Client: The target is a Pseudomonas phage tail protein, or possibly one domain of it: MAKSYAKPTLKDFPVTGEVTISLSKVKTLTVKIPDAAFDPYSNARLTLGVGSTSPTPVGAFTPLTEGEEGTPCKDVTMTLTNADLTAYLDKLVELRYEVSYESWDPDMSEPQLLRIKA

My starting minibinder is: SIIDELLFEFREEWRKISFKFFRRVRRFLKKNGLKGTPEGKRALKMLQKIFKKMYHKLKAEYEEFLERLFGNQ

Folding the sequences together gives this model.
Amino acid sequence: MAKSYAKPTLKDFPVTGEVTISLSKVKTLTVKIPDAAFDPYSNARLTLGVGSTSPTPVGAFTPLTEGEEGTPCKDVTMTLTNADLTAYLDKLVELRYEVSYESWDPDMSEPQLLRIKA
Amino acid sequence: SIIDELLFEFREEWRKISFKFFRRVRRFLKKNGLKGTPEGKRALKMLQKIFKKMYHKLKAEYEEFLERLFGNQ
Repeated sequence: MAKSYAKPTLKDFPVTGEVTISLSKVKTLTVKIPDAAFDPYSNARLTLGVGSTSPTPVGAFTPLTEGEEGTPCKDVTMTLTNADLTAYLDKLVELRYEVSYESWDPDMSEPQLLRIKA
Repeated sequence: SIIDELLFEFREEWRKISFKFFRRVRRFLKKNGLKGTPEGKRALKMLQKIFKKMYHKLKAEYEEFLERLFGNQ
């Protein structure tokens, strides 16, 4: 019923159901937001969650549209650092982006699973 | 459920109304030289906050009403 957004993808990693991230080898993780017909003046922010717990937002919102017409941006990326992922060591974490709008409930994307290792 | 469907429709109607209203506010701000100014940004942020509060309050009242009509069906 709510809008469904495709899971984020990761630069330099295959598009698979689960991606293993080694904190010793990965300093930053570039997260790619799939192109979509985003509503004007929407913004995205990454979230990390484990199991049924409430997702934890990471970083600031990034605009999904630009200009006076609110044209959807292309090739939107956001960054996670290994510091952002340290709390999830040895866990399977759900990486999503939330799409926030001016005056109604945000929508969540489908998750990309990350297995965090040292 | 029928309640979930009606709440979804409510959200979509609110979205449409909000887009129309805020597009007009932005045009007004631009026409009056306030787009991008601190005053214009503050005014827009205050209106967004007001609309979000109204959305959540009206949604809660609507949901309570729907539960009274359909919650025992």

Where is the site?

Consultant: In the target's loops: Ala2, Asp39 to Tyr41, Glu68, Glu69, and Tyr101 to Asp107. The starting binder has no reliable placement there. All structures and outcomes here are computed, not measured. Each round is compared with the parent, the best design so far.

Client: Is the F19Y+R26F variant a poorer binder than the parent?

Consultant: Yes, it is predicted to be poorer. These swaps add a hydroxyl and remove a positive charge in helix 1. Neither design docks convincingly, so I cannot blame a particular contact or either swap.

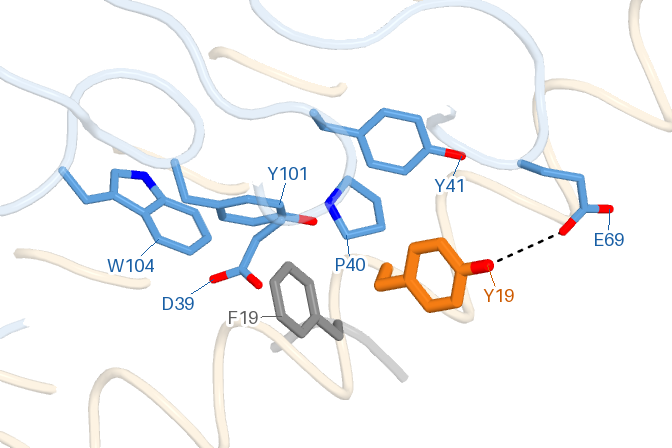
F19Y near target Asp39, Pro40 and Trp104, with the old side chain gray, the new one orange and target residues blue. Each close-up shows one of several predicted models, with close polar atoms joined by dashes; the text counts only contacts that most of the models share.

Client: Relative to the parent, is K52M tighter or looser?

Consultant: Looser, as modelled. A neutral side chain replaces a charged one in helix 2, but the binder's placement stays uncertain.

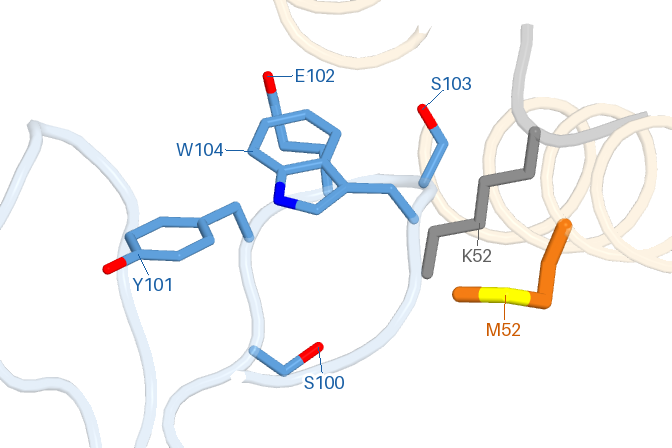
K52M with target Ser100 to Trp104.

Client: So if I introduce F22Y, does binding go down?

Consultant: Yes, predicted binding drops. The ring in helix 1 gains a hydroxyl, and there is still no dependable interface to interpret.

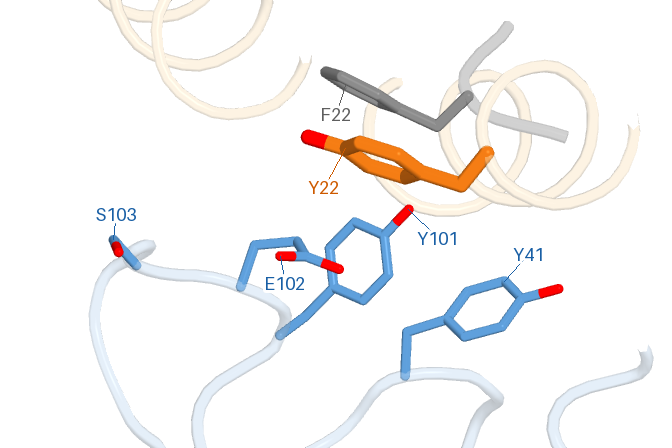
F22Y with target Tyr41, Tyr101, Glu102 and Ser103.

Client: My colleague thinks S18L binds more poorly than the parent. Is that true?

Consultant: The prediction agrees. Leucine puts nonpolar bulk where helix 1 had a small hydrogen-bonding group, and the binder remains unsettled.

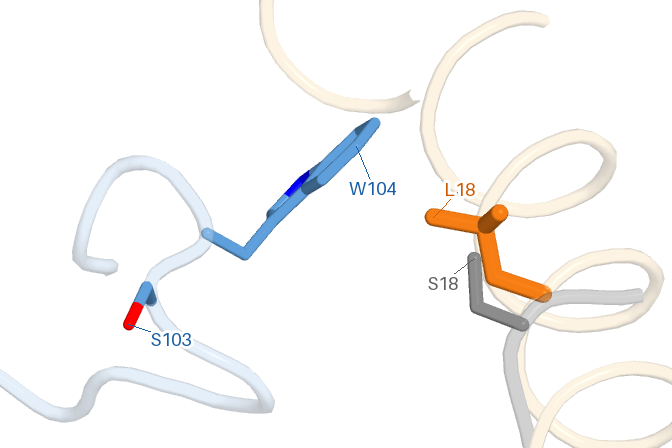
S18L with target Ser103 and Trp104.

Client: Is K30D a poorer binder?

Consultant: Yes, poorer in the calculation. A negative charge in helix 1 may suit this acidic site badly, though no trustworthy pose confirms that.

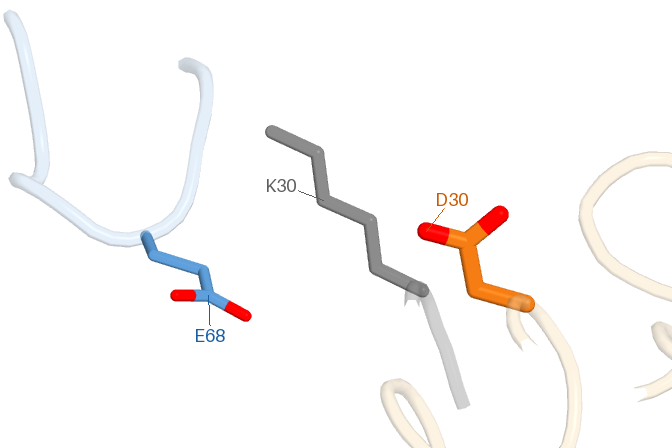
K30D with target Glu68.

Client: Is Q48I tighter or looser?

Consultant: Much tighter, by prediction, so it becomes the parent. The binder now takes a definite position, with Ile48 in helix 2 resting against the target's Glu102. Glutamate has a nonpolar stretch behind its charged tip, and isoleucine plausibly covers it better than glutamine does.

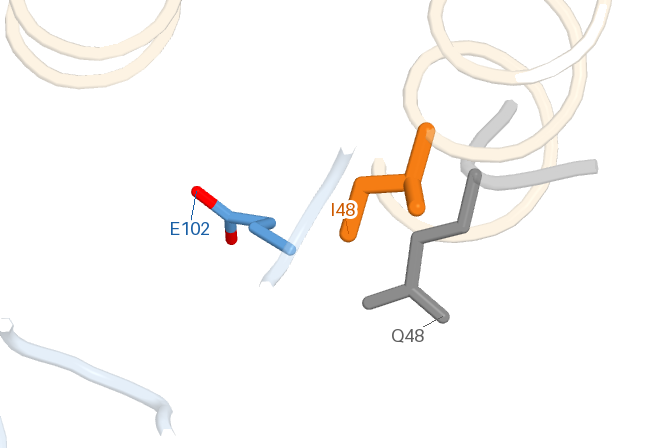
Q48I with target Glu102.

Client: If I then introduce I48T, does binding go down?

Consultant: Yes, computed binding falls sharply, and the defined pose disappears. Threonine is branched like isoleucine, but smaller and polar. With the glutamine result, that suggests this position needs hydrophobic surface. Ile48 stays.

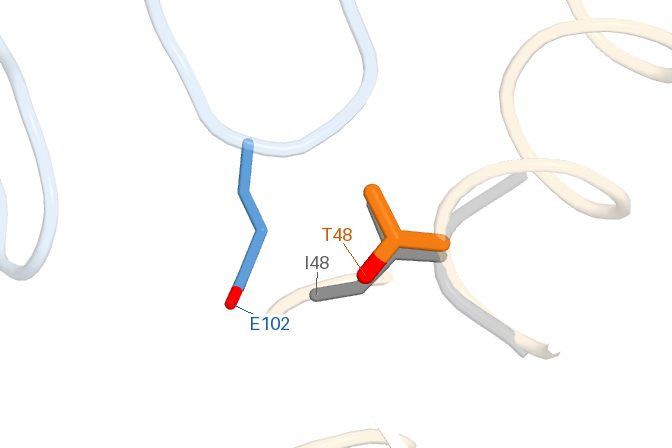
I48T laid onto the earlier design's pose, with target Glu102.

Client: My colleague expects F19I+H56Y to bind more poorly. What is your opinion?

Consultant: No, it is predicted to bind more strongly, and both swaps carry forward. In helix 1, Ile19 lies against the target's Asp39, Pro40 and Trp104, as Phe19 did. In helix 2, His56 only grazed target Asp105, whereas the longer Tyr56 hydrogen-bonds to it. The binder's Arg23 also gains packing, a salt bridge and a backbone hydrogen bond with target Glu69. These new bonds could explain the gain, but neither swap alone can claim it.

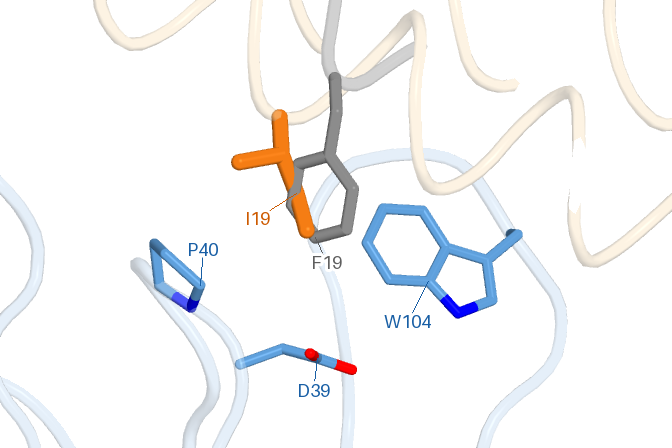
F19I with target Asp39, Pro40 and Trp104.

Client: Is F28E+F51I a poorer binder than this parent?

Consultant: Yes, far poorer as modelled, with no settled pose. In the parent, Phe28 in helix 1 makes no lasting target contact, and Phe51 in helix 2 just brushes target Ser103. The rings may support the binder's own fold, but this round cannot separate their effects.

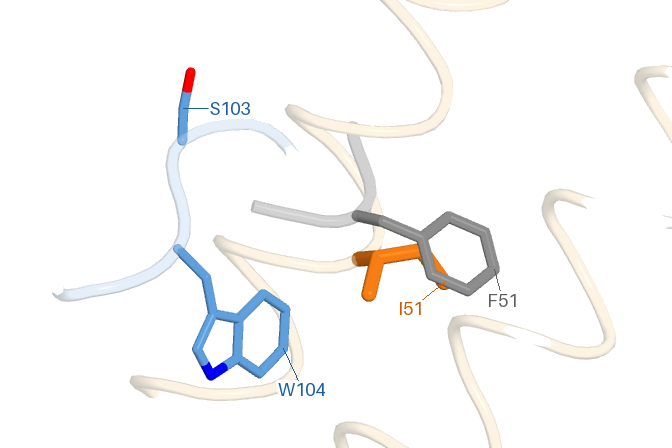
F51I with target Ser103 and Trp104.

Client: Is K30R+F51I tighter or looser?

Consultant: Much looser, in the prediction. Arg30 keeps the lysine's packing and salt bridge with target Glu68, and Ile51 now leans on target Trp104. But the binder shifts: its Arg11 loses its hold on target Trp104 and the Asp105 backbone, and its Trp14 loses a hydrogen bond to the Ser103 backbone. Binder Glu12 pairs with target Lys3, while binder Arg15 meets target Tyr101 and comes near Lys3's like charge. I suspect the shift is costly, whichever swap causes it.

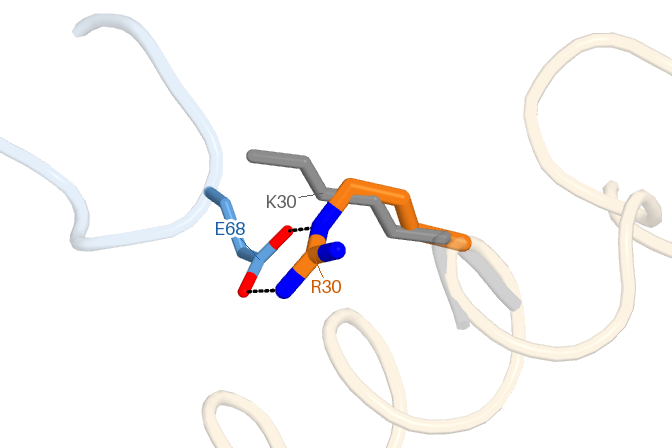
K30R with target Glu68.

Client: So if I introduce F22L, does binding go down?

Consultant: Yes, expected binding drops steeply. Phe22 sits against target Glu102, whereas leucine only skims Tyr101. The binder's Trp14 loses its hydrogen bonds to target Ser103, and its Arg11 leaves Trp104. Binder Phe8 and Glu12 reach target Lys3, but Glu12 also nears the negative Asp39. The flat ring probably helps seat helix 1.

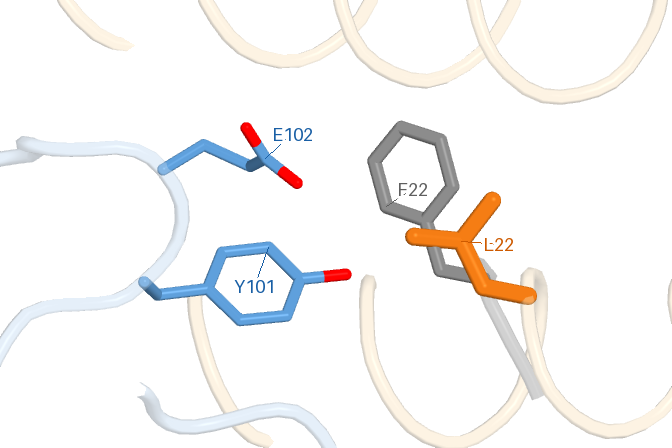
F22L with target Tyr101 and Glu102.

Client: My colleague thinks F28E alone binds more poorly. Is that so?

Consultant: Yes, far more poorly by prediction. Neither side chain touches the target consistently, yet binder Trp14 comes away from target Trp104. Local contacts do not explain this. Glutamate may disturb packing between the helices, or add unwelcome charge facing an acidic partner.

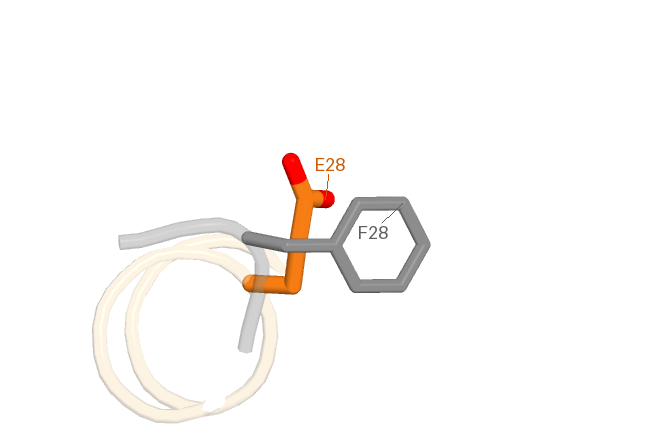
F28E, with no target residue close enough to draw.

Client: Is F22Y a poorer binder on the current parent?

Consultant: Yes, it is computed to be far poorer. Phe22's contact with target Glu102 gives way to an uncertain pose. Since leucine also loses, this spot seems to favor a ring without a polar tip.

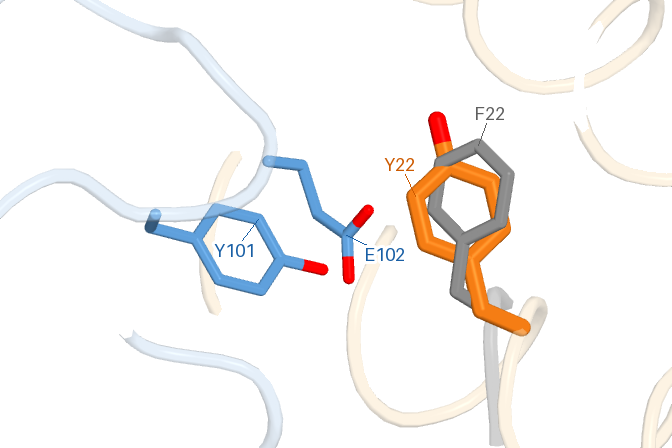
F22Y with target Tyr101 and Glu102.

Client: Is R27F tighter or looser?

Consultant: Predicted to be much looser. Arg27 in helix 1 forms a salt bridge with target Glu69, while phenylalanine merely lies against Glu68 and Glu69. The binder's Trp14 loses its bonds to target Ser103, and its Ser18 leaves Trp104. New contacts from binder Arg15 to target Tyr101, and Tyr56 to the Asp105 backbone, apparently cannot compensate.

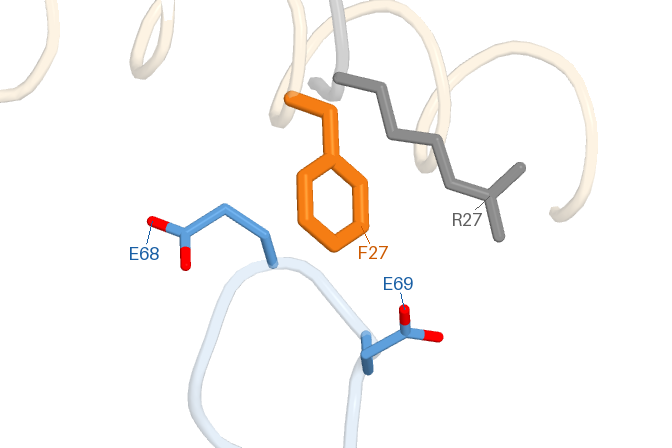
R27F with target Glu68 and Glu69.

Client: And if I introduce R27Q, does binding go down?

Consultant: Yes, modelled binding falls a long way. Glutamine hydrogen-bonds to target Glu69 but cannot form the salt bridge. Binder Arg11 loses target Trp104 and the Asp105 backbone, Trp14 loses a bond to Ser103, and binder Arg15 approaches the positive Lys3. Both neutral replacements lose, so the charge likely matters.

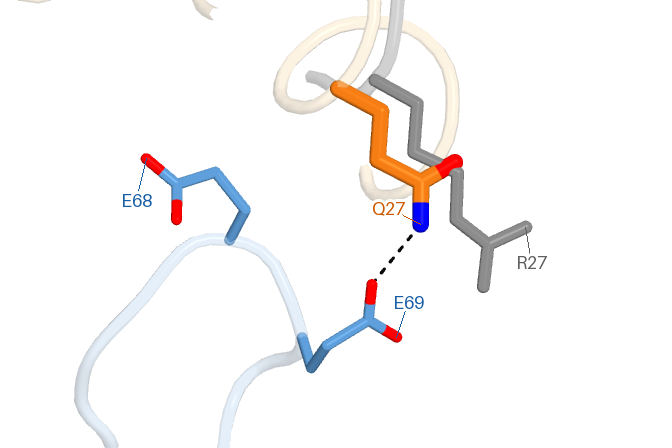
R27Q with target Glu68 and Glu69.

Client: My colleague says R11N+F51I binds more poorly. Do you agree?

Consultant: Yes, the predicted loss is large, and the pose becomes unreliable. Arg11 in helix 1 lies against target Trp104, hydrogen-bonds to the Asp105 backbone and pairs with Asp107. Short, neutral asparagine is unlikely to do all that. Still, Phe51's light touch on target Ser103 goes too, and F51I never appears alone, so the blame cannot be divided.

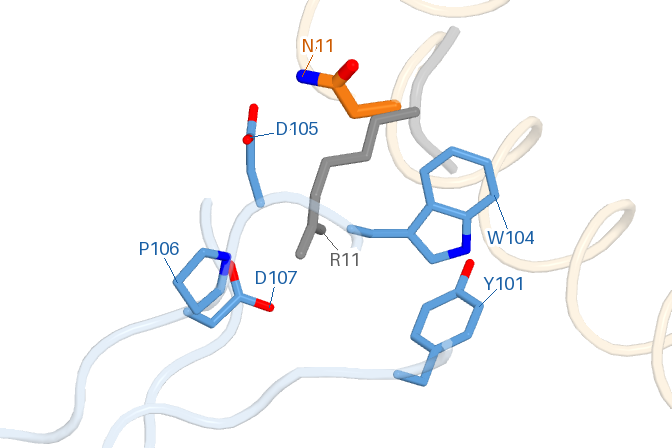
R11N with target Tyr101 and Trp104 to Asp107.

Client: Which design comes out best?

Consultant: The one carrying F19I+Q48I+H56Y, with a confidently modelled interface and far better predicted binding than the start: SIIDELLFEFREEWRKISIKFFRRVRRFLKKNGLKGTPEGKRALKMLIKIFKKMYYKLKAEYEEFLERLFGNQ

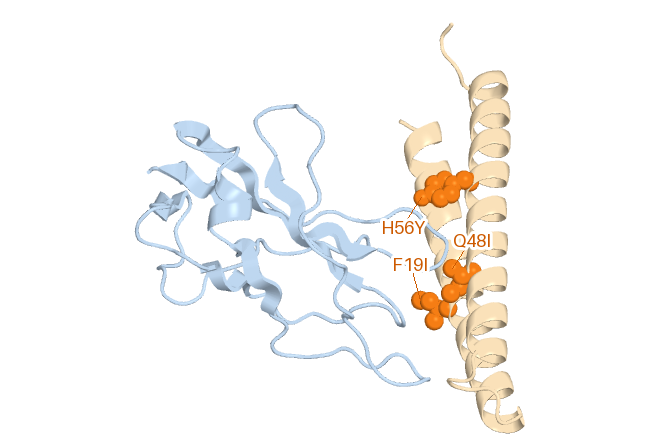
The final complex, with the target pale blue, the binder pale orange and the side chains changed from the start as orange spheres.

Client: What does this target want from a binder?

Consultant: The predictions favor positive side chains facing its acidic loops. Naming the binder residue first, Arg11 pairs with Asp107, Arg15 with Asp39, Arg23 and Arg27 with Glu69, Arg26 with Glu102, Lys30 and Lys35 with Glu68, and Lys59 with Asp105. Among these, only Arg27 is changed alone in a well-placed parent.

They also favor nonpolar side chains against target Glu102, namely Ile48 and Phe22, which have the clearest support from single swaps. The binder's Trp14, Ser18 and Ile19 gather around target Trp104, with Trp14 and Ser18 hydrogen-bonding to Ser103, while its Tyr55 and Tyr56 offer hydroxyls to target Asp105.

They argue against polar residues at binder position 48, leucine or tyrosine at 22, a neutral residue at 27 and glutamate at 28. Keeping Phe51 is prudent, and so is avoiding swaps that pull Arg11 and Trp14 off the target's loop from Ser103 to Asp105.